The starting design is a 63-residue minibinder whose three helices lie against a bacterial EndoU nuclease domain-containing protein from Actinoplanes.

Target sequence: MRAALRFLRKTRKRARPDRMNPHFTTHTIGGGHVRPGQPKGSGYHYRPGGDDFPDRRIVPGSKVTHPNGVYEAEPEFFDSTLNPPAGAWKPKAGNGGVSTFFPDDWTPAQVDNAVSGAFKDSTRVSGNKWIGTYNGVTIEGFYNQSGGFTHGWPVP

Starting binder sequence: SEEEVTRQFLLSIVEEMAAAPSPEMQRGYLRMLRRVRKLYGVAEEDFNEFLAYYAKEFGIDLQ

A model of the two together, with the target as the first chain:
């Protein structure tokens, strides 16, 4: 089977937003609060290859890396509704303006495996939050309404 | 599988590109897609077929 055909067919077959897209993109990978009118800064936890997305970035010099490769940094989000039509960058509203990030050299699959793996043997911390570990990385996240998880983020 | 998660990650970027508030932002997402394709070793032919299919699905003009 050609790689092109397999890639296209699997993508079409696997484009279910409730497993990867809504949760993974919103909070672990893409930061679910980068769109205009989203004030919470609970997202943006992964920068593939160390690159920022077009509408979210970390403040230069804010990155503090821990021995396991997890780092903290200060995100900013682009809000196109501020100063129209130019828009403006605004700091993350929550958590003191700080996000934790998975190591930049992890692939998307490694991030997904880490969150899923940490959840598997996780324990409840408080309210709707769980905590677990995966390969020396502590990960927290939220439960969904069905006893699974919605997303997770690393804890340094 | 790693290939499946990579596809879902690329698709999530296409979805954000479709929702981009300006042509400049949309071009930024396209550049991001191309960098991620290179980073994870997706063949250019496979990527172009993927992108053409989903750009049509989401109503994105790639020209």
């Amino acid at each position: 089977m050609r790689a092109a055909l397999r890639f296209l067919r699997k993508t079409r077959k696997r484009a279910r937003p409730d497993r990867m897209n809504p949760h993974f993109t919103t909070h672990t990978i893409g930061g679910g609060h980068v769109r205009p009118g989203q004030p919470k800064g609970s997202g943006y936890h992964y920068r593939p290859g160390g690159d920022d997305f077009p509408d979210r970035r970390i403040v230069p010099g804010s990155k503090v890396t821990h021995p396991n490769g997890v780092y903290e940094a200060e995100p900013e989000f682009f809000d196109s509704t501020l100063n129209p039509p130019a828009g403006a960058w605004k700091p993350k509203a929550g958590n003191g303006g700080v996000s934790t990030f998975f190591p930049d050299d992890w692939t998307p699959a490694q991030v997904d495996n880490a969150v899923s793996g940490a959840f598997k043997d996780s324990t409840r911390v408080s309210g709707n939050k769980w905590i677990g570990t995966y390969n020396g990385v502590t990960i927290e996240g939220f439960y969904n309404q069905s006893g699974g998880f919605t997303h997770g983020w690393p804890v340094p | 599988s790693e290939e499946e998660v990579t596809r879902q990650f690329l698709l999530s970027i296409v979805e954000e590109m479709a929702a981009a508030p300006s042509p400049e932002m949309q071009r930024g997402y396209l550049r991001m897609l191309r960098r991620v394709r290179k980073l994870y070793g997706v063949a250019e032919e496979d990527f172009n077929e993927f992108l053409a299919y989903y750009a049509k699905e989401f109503g994105i003009d790639l020209q």

Nothing here is measured in the laboratory: all structures and outcomes are computed predictions. On the first helix, binder F9 sits among target I29, Y46, P48, F53 and P108. The second helix follows the target loop from P48 to D55, and the third meets the target's N-terminal helix around F7 and L8. Each mutant is made from, and compared with, the best design so far, called the baseline. Swaps always refer to the binder.

The first mutant, V5I, enlarges a first-helix valine that rests against target P108, A109 and D112. Placed in the baseline, the swap seems inconsequential for predicted binding, and valine stays. Isoleucine meets the same residues, so its extra carbon apparently adds little.

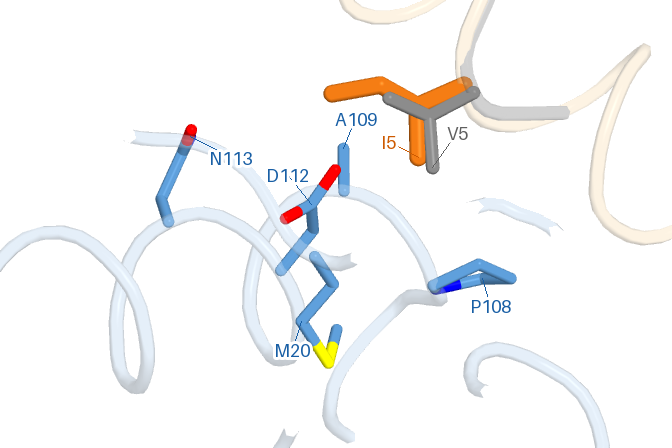
V5I beside target P108, A109 and D112, with the old side chain gray, the new one orange and target residues blue. These views use one predicted model apiece and draw its polar contacts as dashes; the text goes by what most predictions agree on, which may be fewer bonds.

E2L/L10F/E16L makes the first helix more hydrophobic. Binder E2 touches target A109, L10 grazes target F7, and E16 forms a salt bridge with target R56 while lying near the like charge of target D55. Carrying these swaps, the binder forms a weaker predicted interaction than the baseline. L16 reaches target F53, but F10 finds no stable partner, the binder shifts, and its F50 leaves target F7. No single swap can be blamed.

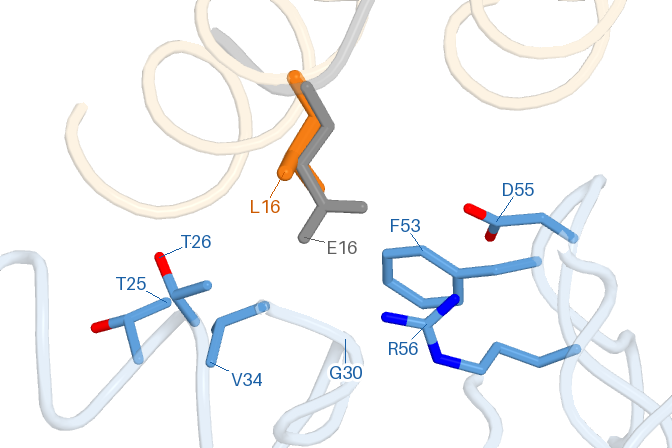
E16L with target G30, F53, D55 and R56.

E16A/D46G/Y54F changes the same glutamate and two third-helix residues: D46, which lies against target A3 and A4, and Y54, which brushes target T11. This mutant's predicted affinity decreases. A16 and F54 make no lasting contact, and G46 only skims the target. Hydrogen bonds appear elsewhere, but may not offset the lost salt bridge, the reduced packing and glycine's tendency to loosen a helix.

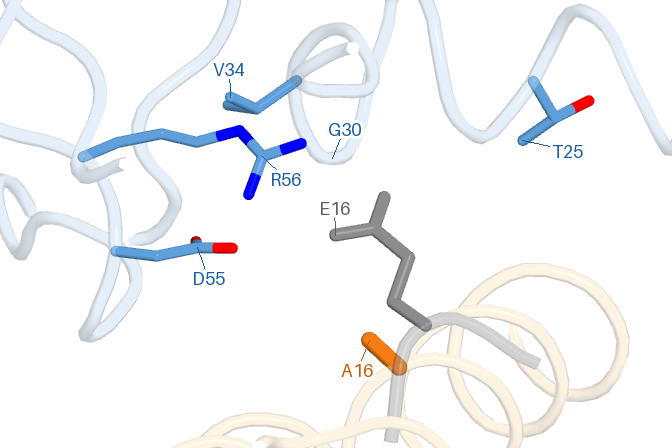
E16A with target G30, D55 and R56.

M32F replaces a second-helix methionine that contacts target P48 and F53. The swap appears favorable to predicted binding, and the mutant becomes the baseline. Phenylalanine keeps those partners and adds target D51, D52 and P54, while binder L39 gains target G49. A broad, rigid ring probably covers this loop better than a flexible chain does.

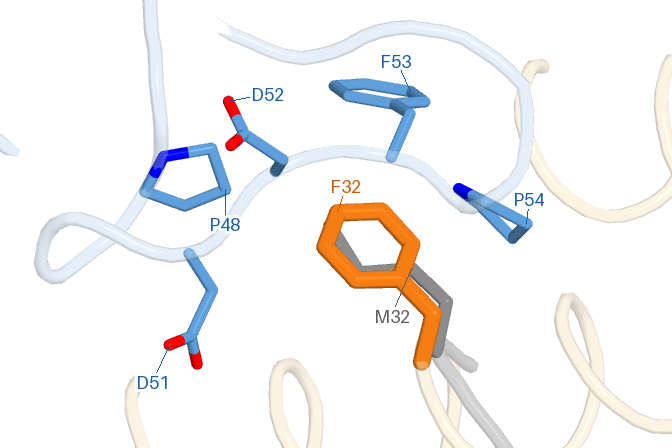
M32F with target P48 and D51 through P54.

Y54F, now alone, removes the hydroxyl from a tyrosine that rests on target T11 in the new baseline. With this swap, the modelled interaction is weaker than that of the baseline. F54 only grazes target L8, and contacts rearrange along that target helix, with binder D46 losing its hydrogen bond to the backbone of target A4. The hydroxyl may help to position the third helix.

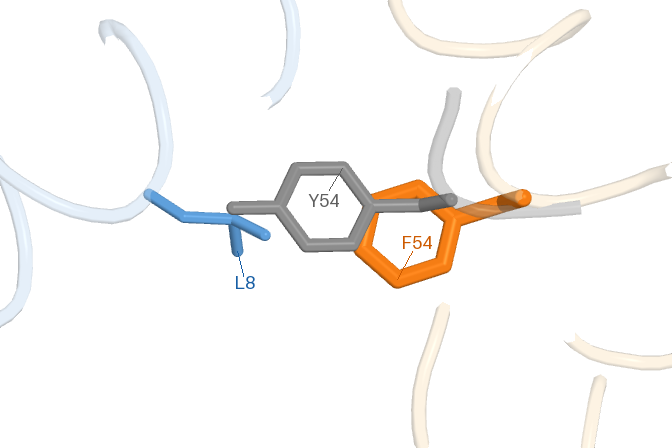
Y54F near target L8, with the old binder laid onto the new pose.

E16D/R35Y/E49V alters three charged residues: E16, paired with target R56; R35, on the second helix and paired with target D51; and E49, on the third and touching target A4. The mutant's predicted affinity is maintained, and the swaps are not kept. The shorter D16 loses its salt bridge, while V49 still meets target A4. Y35 lies against target D51 and hydrogen-bonds to the backbone of target P48, so gains and losses may cancel.

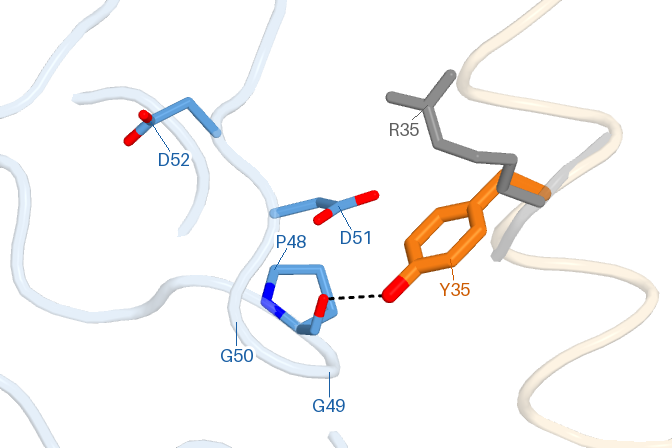
R35Y with target P48, G49 and D51.

V5A trims the valine that meets target P108, A109 and D112. The swap seems to make little difference to computed binding, and the baseline stands. Alanine gives up target D112 but keeps the other partners. Together with V5I, this suggests that the position tolerates small aliphatic side chains of differing size.

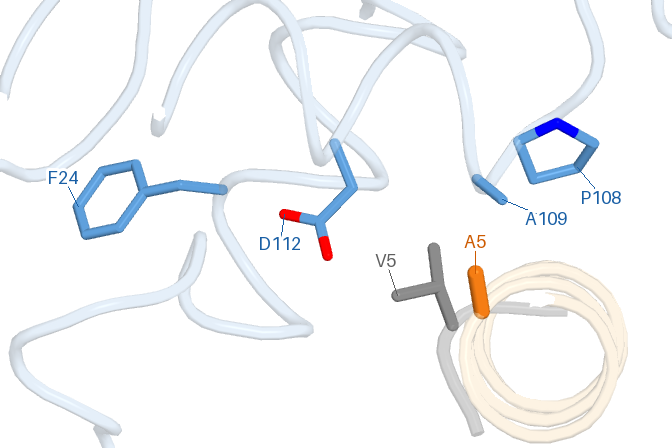
V5A with target P108, A109 and D112.

E15Q/E16Q/R34K changes two residues with no settled target contact, E15 and R34, and neutralizes the glutamate beside target D55 and R56. Carrying these swaps, the binder forms a stronger predicted interaction, and all three enter the baseline. Q16 hydrogen-bonds to target R56 and the backbone of target G30, and touches target F53. Binder Y29 also gains a hydrogen bond to target R56. The amide plausibly keeps glutamate's reach and polarity without repelling target D55, although no mutant isolates its contribution.

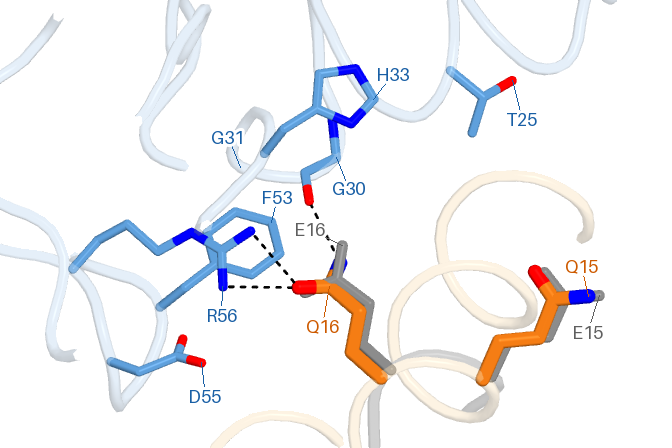
E16Q and E15Q with target G30, F53, D55 and R56.

F50L replaces a third-helix ring that lies against target F7. The mutant's predicted affinity decreases. Leucine touches both target F7 and L8, but binder R7 loses its hydrogen bond to target T11. Contact between two aromatic rings may seat this part of the binder better, even though leucine has more neighbors.

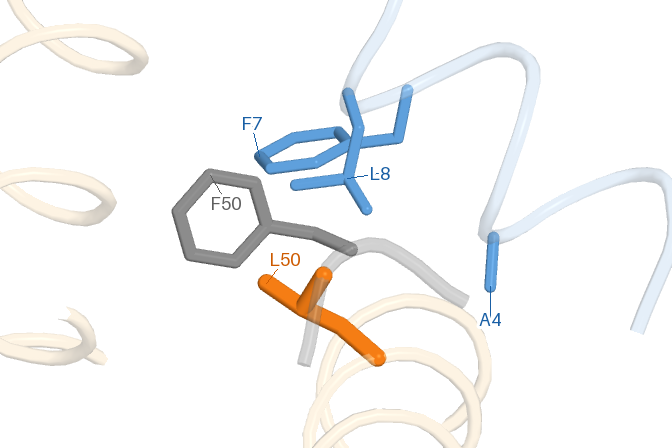
F50L with target A4, F7 and L8.

F32Y/L39P/E57Q alters the ring covering the target loop, a second-helix leucine touching target P48, and a third-helix glutamate with no stable partner. In the baseline, this combination appears strongly unfavorable to predicted binding. Positions 32 and 39 both lose target P48, as do binder V36 and Y40, while Q57 remains free. Proline, which lacks a backbone amide hydrogen, probably distorts the helix, but the added hydroxyl at position 32 may also contribute.

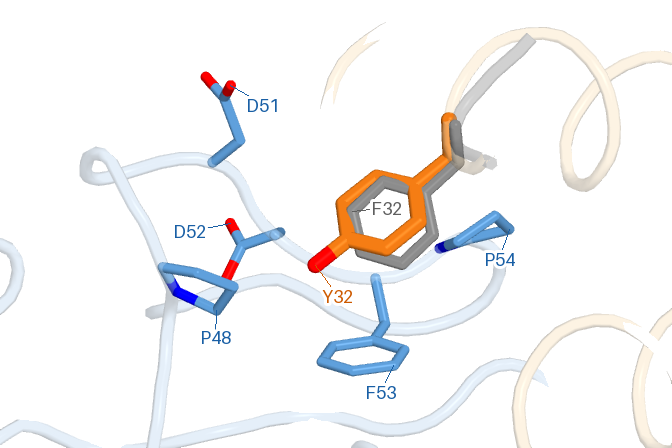
F32Y with target P48 and D51 through P54.

F32L changes only that ring, which spans target P48 and D51 through P54. With leucine here, the binder forms a weaker modelled interaction than the baseline. L32 retains just target F53, and binder Y40 slips off target P48. As with the original methionine, hydrophobicity alone seems unable to replace a broad, flat surface.

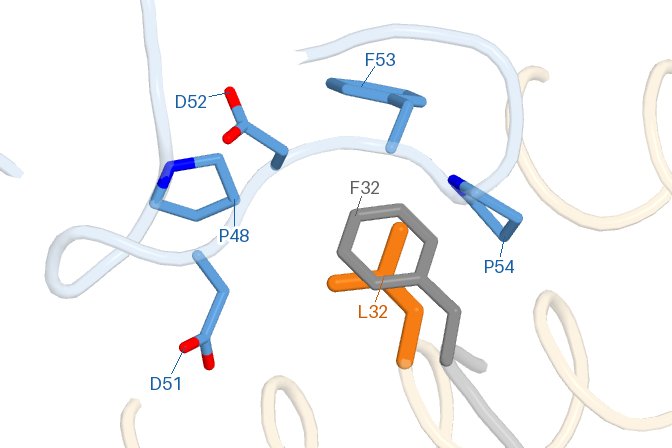
F32L with target P48, F53 and P54.

F9P/F50W/Y54D replaces three aromatic residues: F9, nestled among target I29, Y46, P48, F53 and P108; F50, against target F7; and Y54, now against target L8. The mutant's predicted affinity falls sharply. The binder can no longer be placed reliably, so its new contacts cannot be read. Exchanging an enclosed ring for a helix-breaking proline is a likely cause, though it cannot be separated from the other swaps.

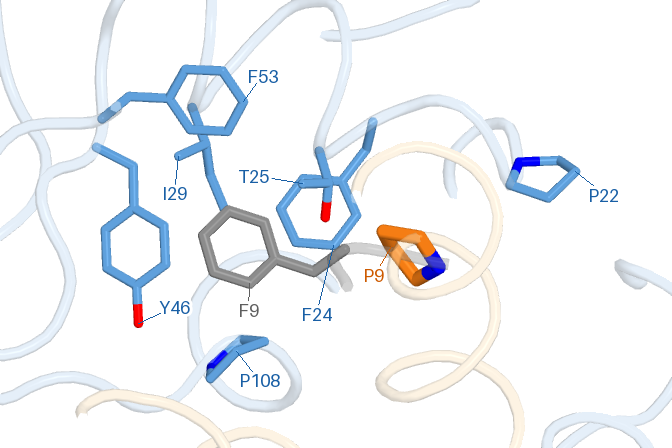
F9P with target I29, Y46, F53 and P108.

V42Y puts a large ring in the loop between the second and third helices, where valine brushes target F7. The swap seems inconsequential for predicted binding and is not carried forward. Tyrosine finds no lasting partner, and the binder shifts, gaining contact with target G49 while losing some packing elsewhere. The contacts do not explain why this costs so little.

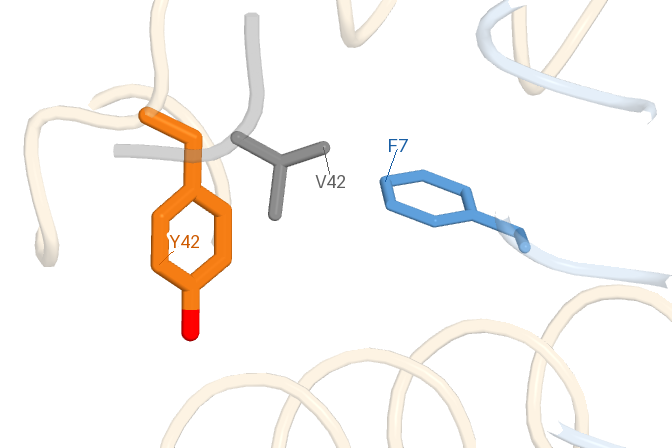
V42Y with target F7.

I13Y enlarges a first-helix residue that makes only glancing contact with target F53. Carrying it, the binder forms a far weaker predicted interaction than the baseline. Tyrosine does lie against target F53, but binder F9 loses both that residue and target P48. The new ring probably crowds a more valuable neighbor out of place.

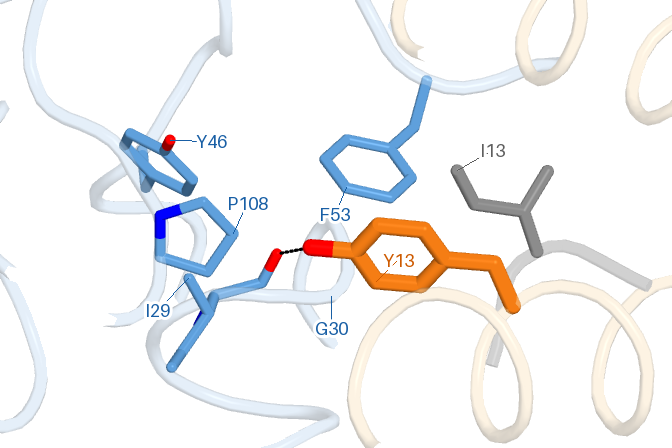
I13Y with target I29, Y46 and F53.

I13Q puts a flexible, polar side chain at the same position on the edge of target F53. This mutant's computed affinity also decreases greatly. Glutamine contacts target F53, while binder F9 loses target Y46 and P48. Since two quite different replacements both disturb binder F9, isoleucine probably serves to support that ring, a role that its slight target contact conceals.

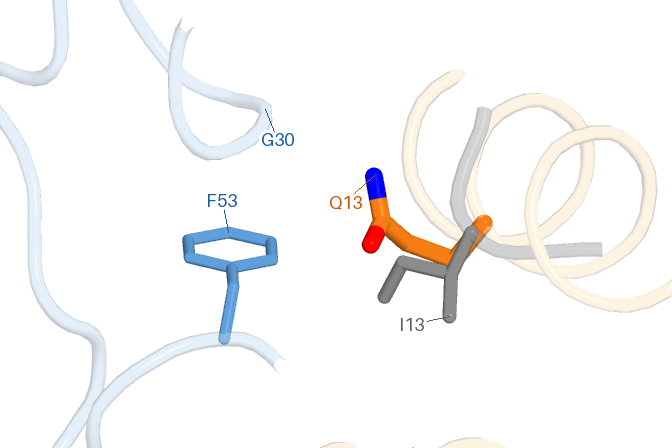
I13Q with target G30 and F53.

R35Y/E45S/Y54I replaces the arginine paired with target D51, a third-helix glutamate without a regular partner, and the tyrosine on target L8. Together the swaps appear unfavorable to predicted binding. Y35 again touches target D51 and hydrogen-bonds to the backbone of target P48, but neither S45 nor I54 engages the target. Because R35Y is tolerated in an earlier combination and Y54F is detrimental alone, suspicion falls on position 54.

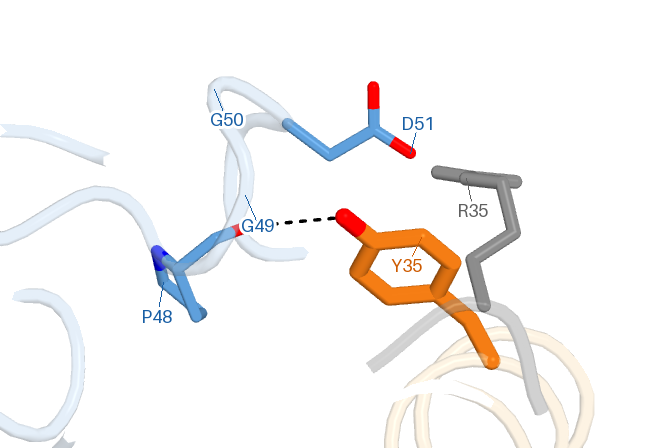
R35Y with target P48, G49, G50 and D51.

F50H exchanges the phenylalanine against target F7 for a smaller, more polar ring. The resulting interaction is predicted to be weaker than that of the baseline. Histidine meets target L8 instead of F7, and binder V36 loses target P48. Read alongside F50L, this suggests that the site prefers a side chain that is both aromatic and nonpolar.

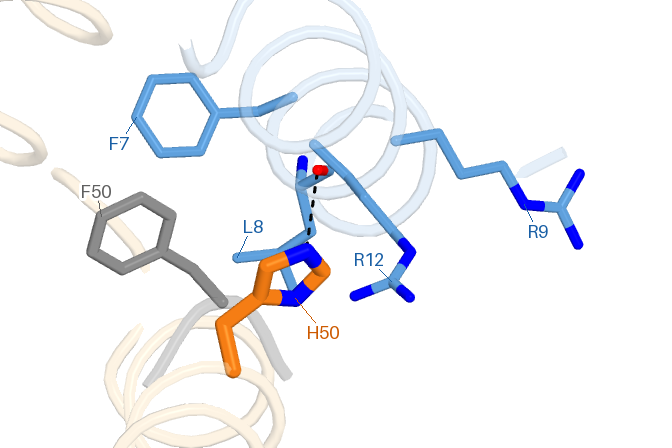
F50H with target F7 and L8.

E57V removes a third-helix charge that has no consistent contact with the target. The mutant's predicted affinity is maintained, and the baseline is unchanged. Valine is equally unengaged, as might be expected outside the interface, and a new salt bridge between binder E3 and target R6 brings no evident benefit.

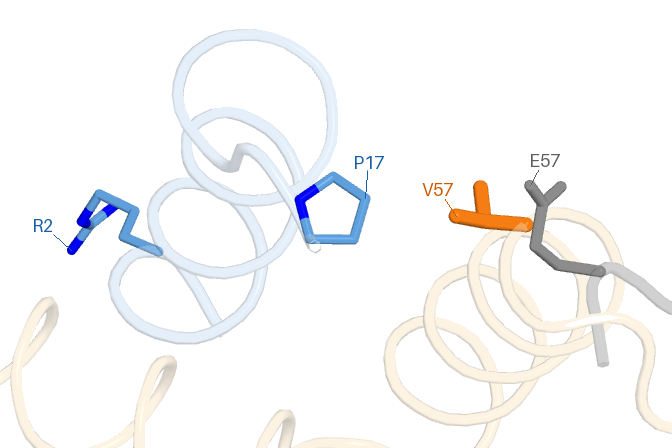
E57V with target R2 and P17.

G28A adds a methyl group to a second-helix glycine that just reaches target P54. Placed in the baseline, the swap seems favorable to predicted binding, and it is kept. Alanine now rests against target P54. It probably fills a small gap, and may also steady the helix that carries binder F32.

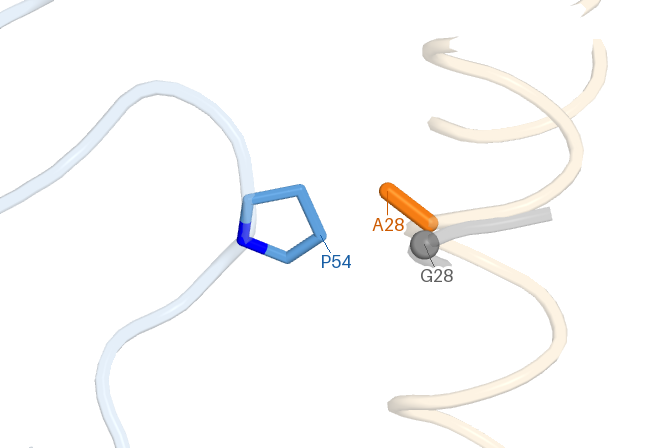
G28A with target P54.

This mutant is the best design overall. It differs from the start by E15Q/E16Q/G28A/M32F/R34K and is predicted to bind far better, through a confidently modelled interface.

Final binder sequence: SEEEVTRQFLLSIVQQMAAAPSPEMQRAYLRFLKRVRKLYGVAEEDFNEFLAYYAKEFGIDLQ

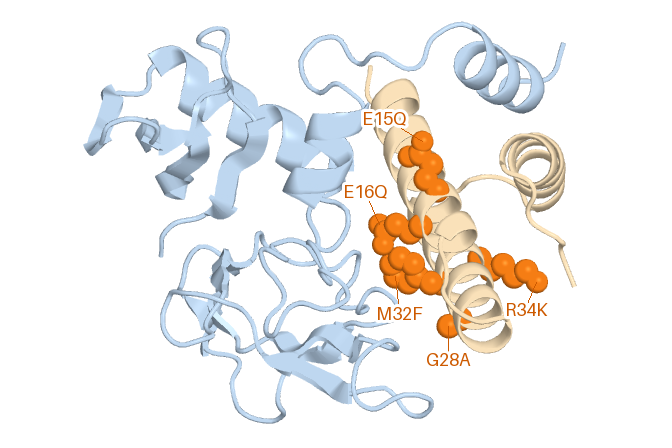
The final complex, with the target pale blue, the binder pale orange and the side chains that differ from the start as orange spheres.

Against this target, the predictions favor a binder that closely covers the nonpolar surface around target P48, F53 and P54. On the binder, this means phenylalanine at position 9 with isoleucine beside it at 13, phenylalanine rather than methionine or leucine at 32, and alanine rather than glycine at 28. Binder V36, L39 and Y40 complete the cover over target P48. At the polar rim, the favored design offers target R56 neutral hydrogen-bonding partners in Q16 and Y29, and pairs binder R35 with target D51, although the evidence for glutamine comes from a combined swap. Along the target's N-terminal helix, the predictions favor phenylalanine at binder position 50 and tyrosine at 54.

Binder positions 5, 42 and 57 tolerate the single swaps tried without predicted gain. The changes to avoid are those that disturb binder F9, remove the phenylalanine rings at 32 or 50, or take the hydroxyl from 54, and probably any proline within an interface helix. A new contact is not expected to strengthen binding if it displaces better ones.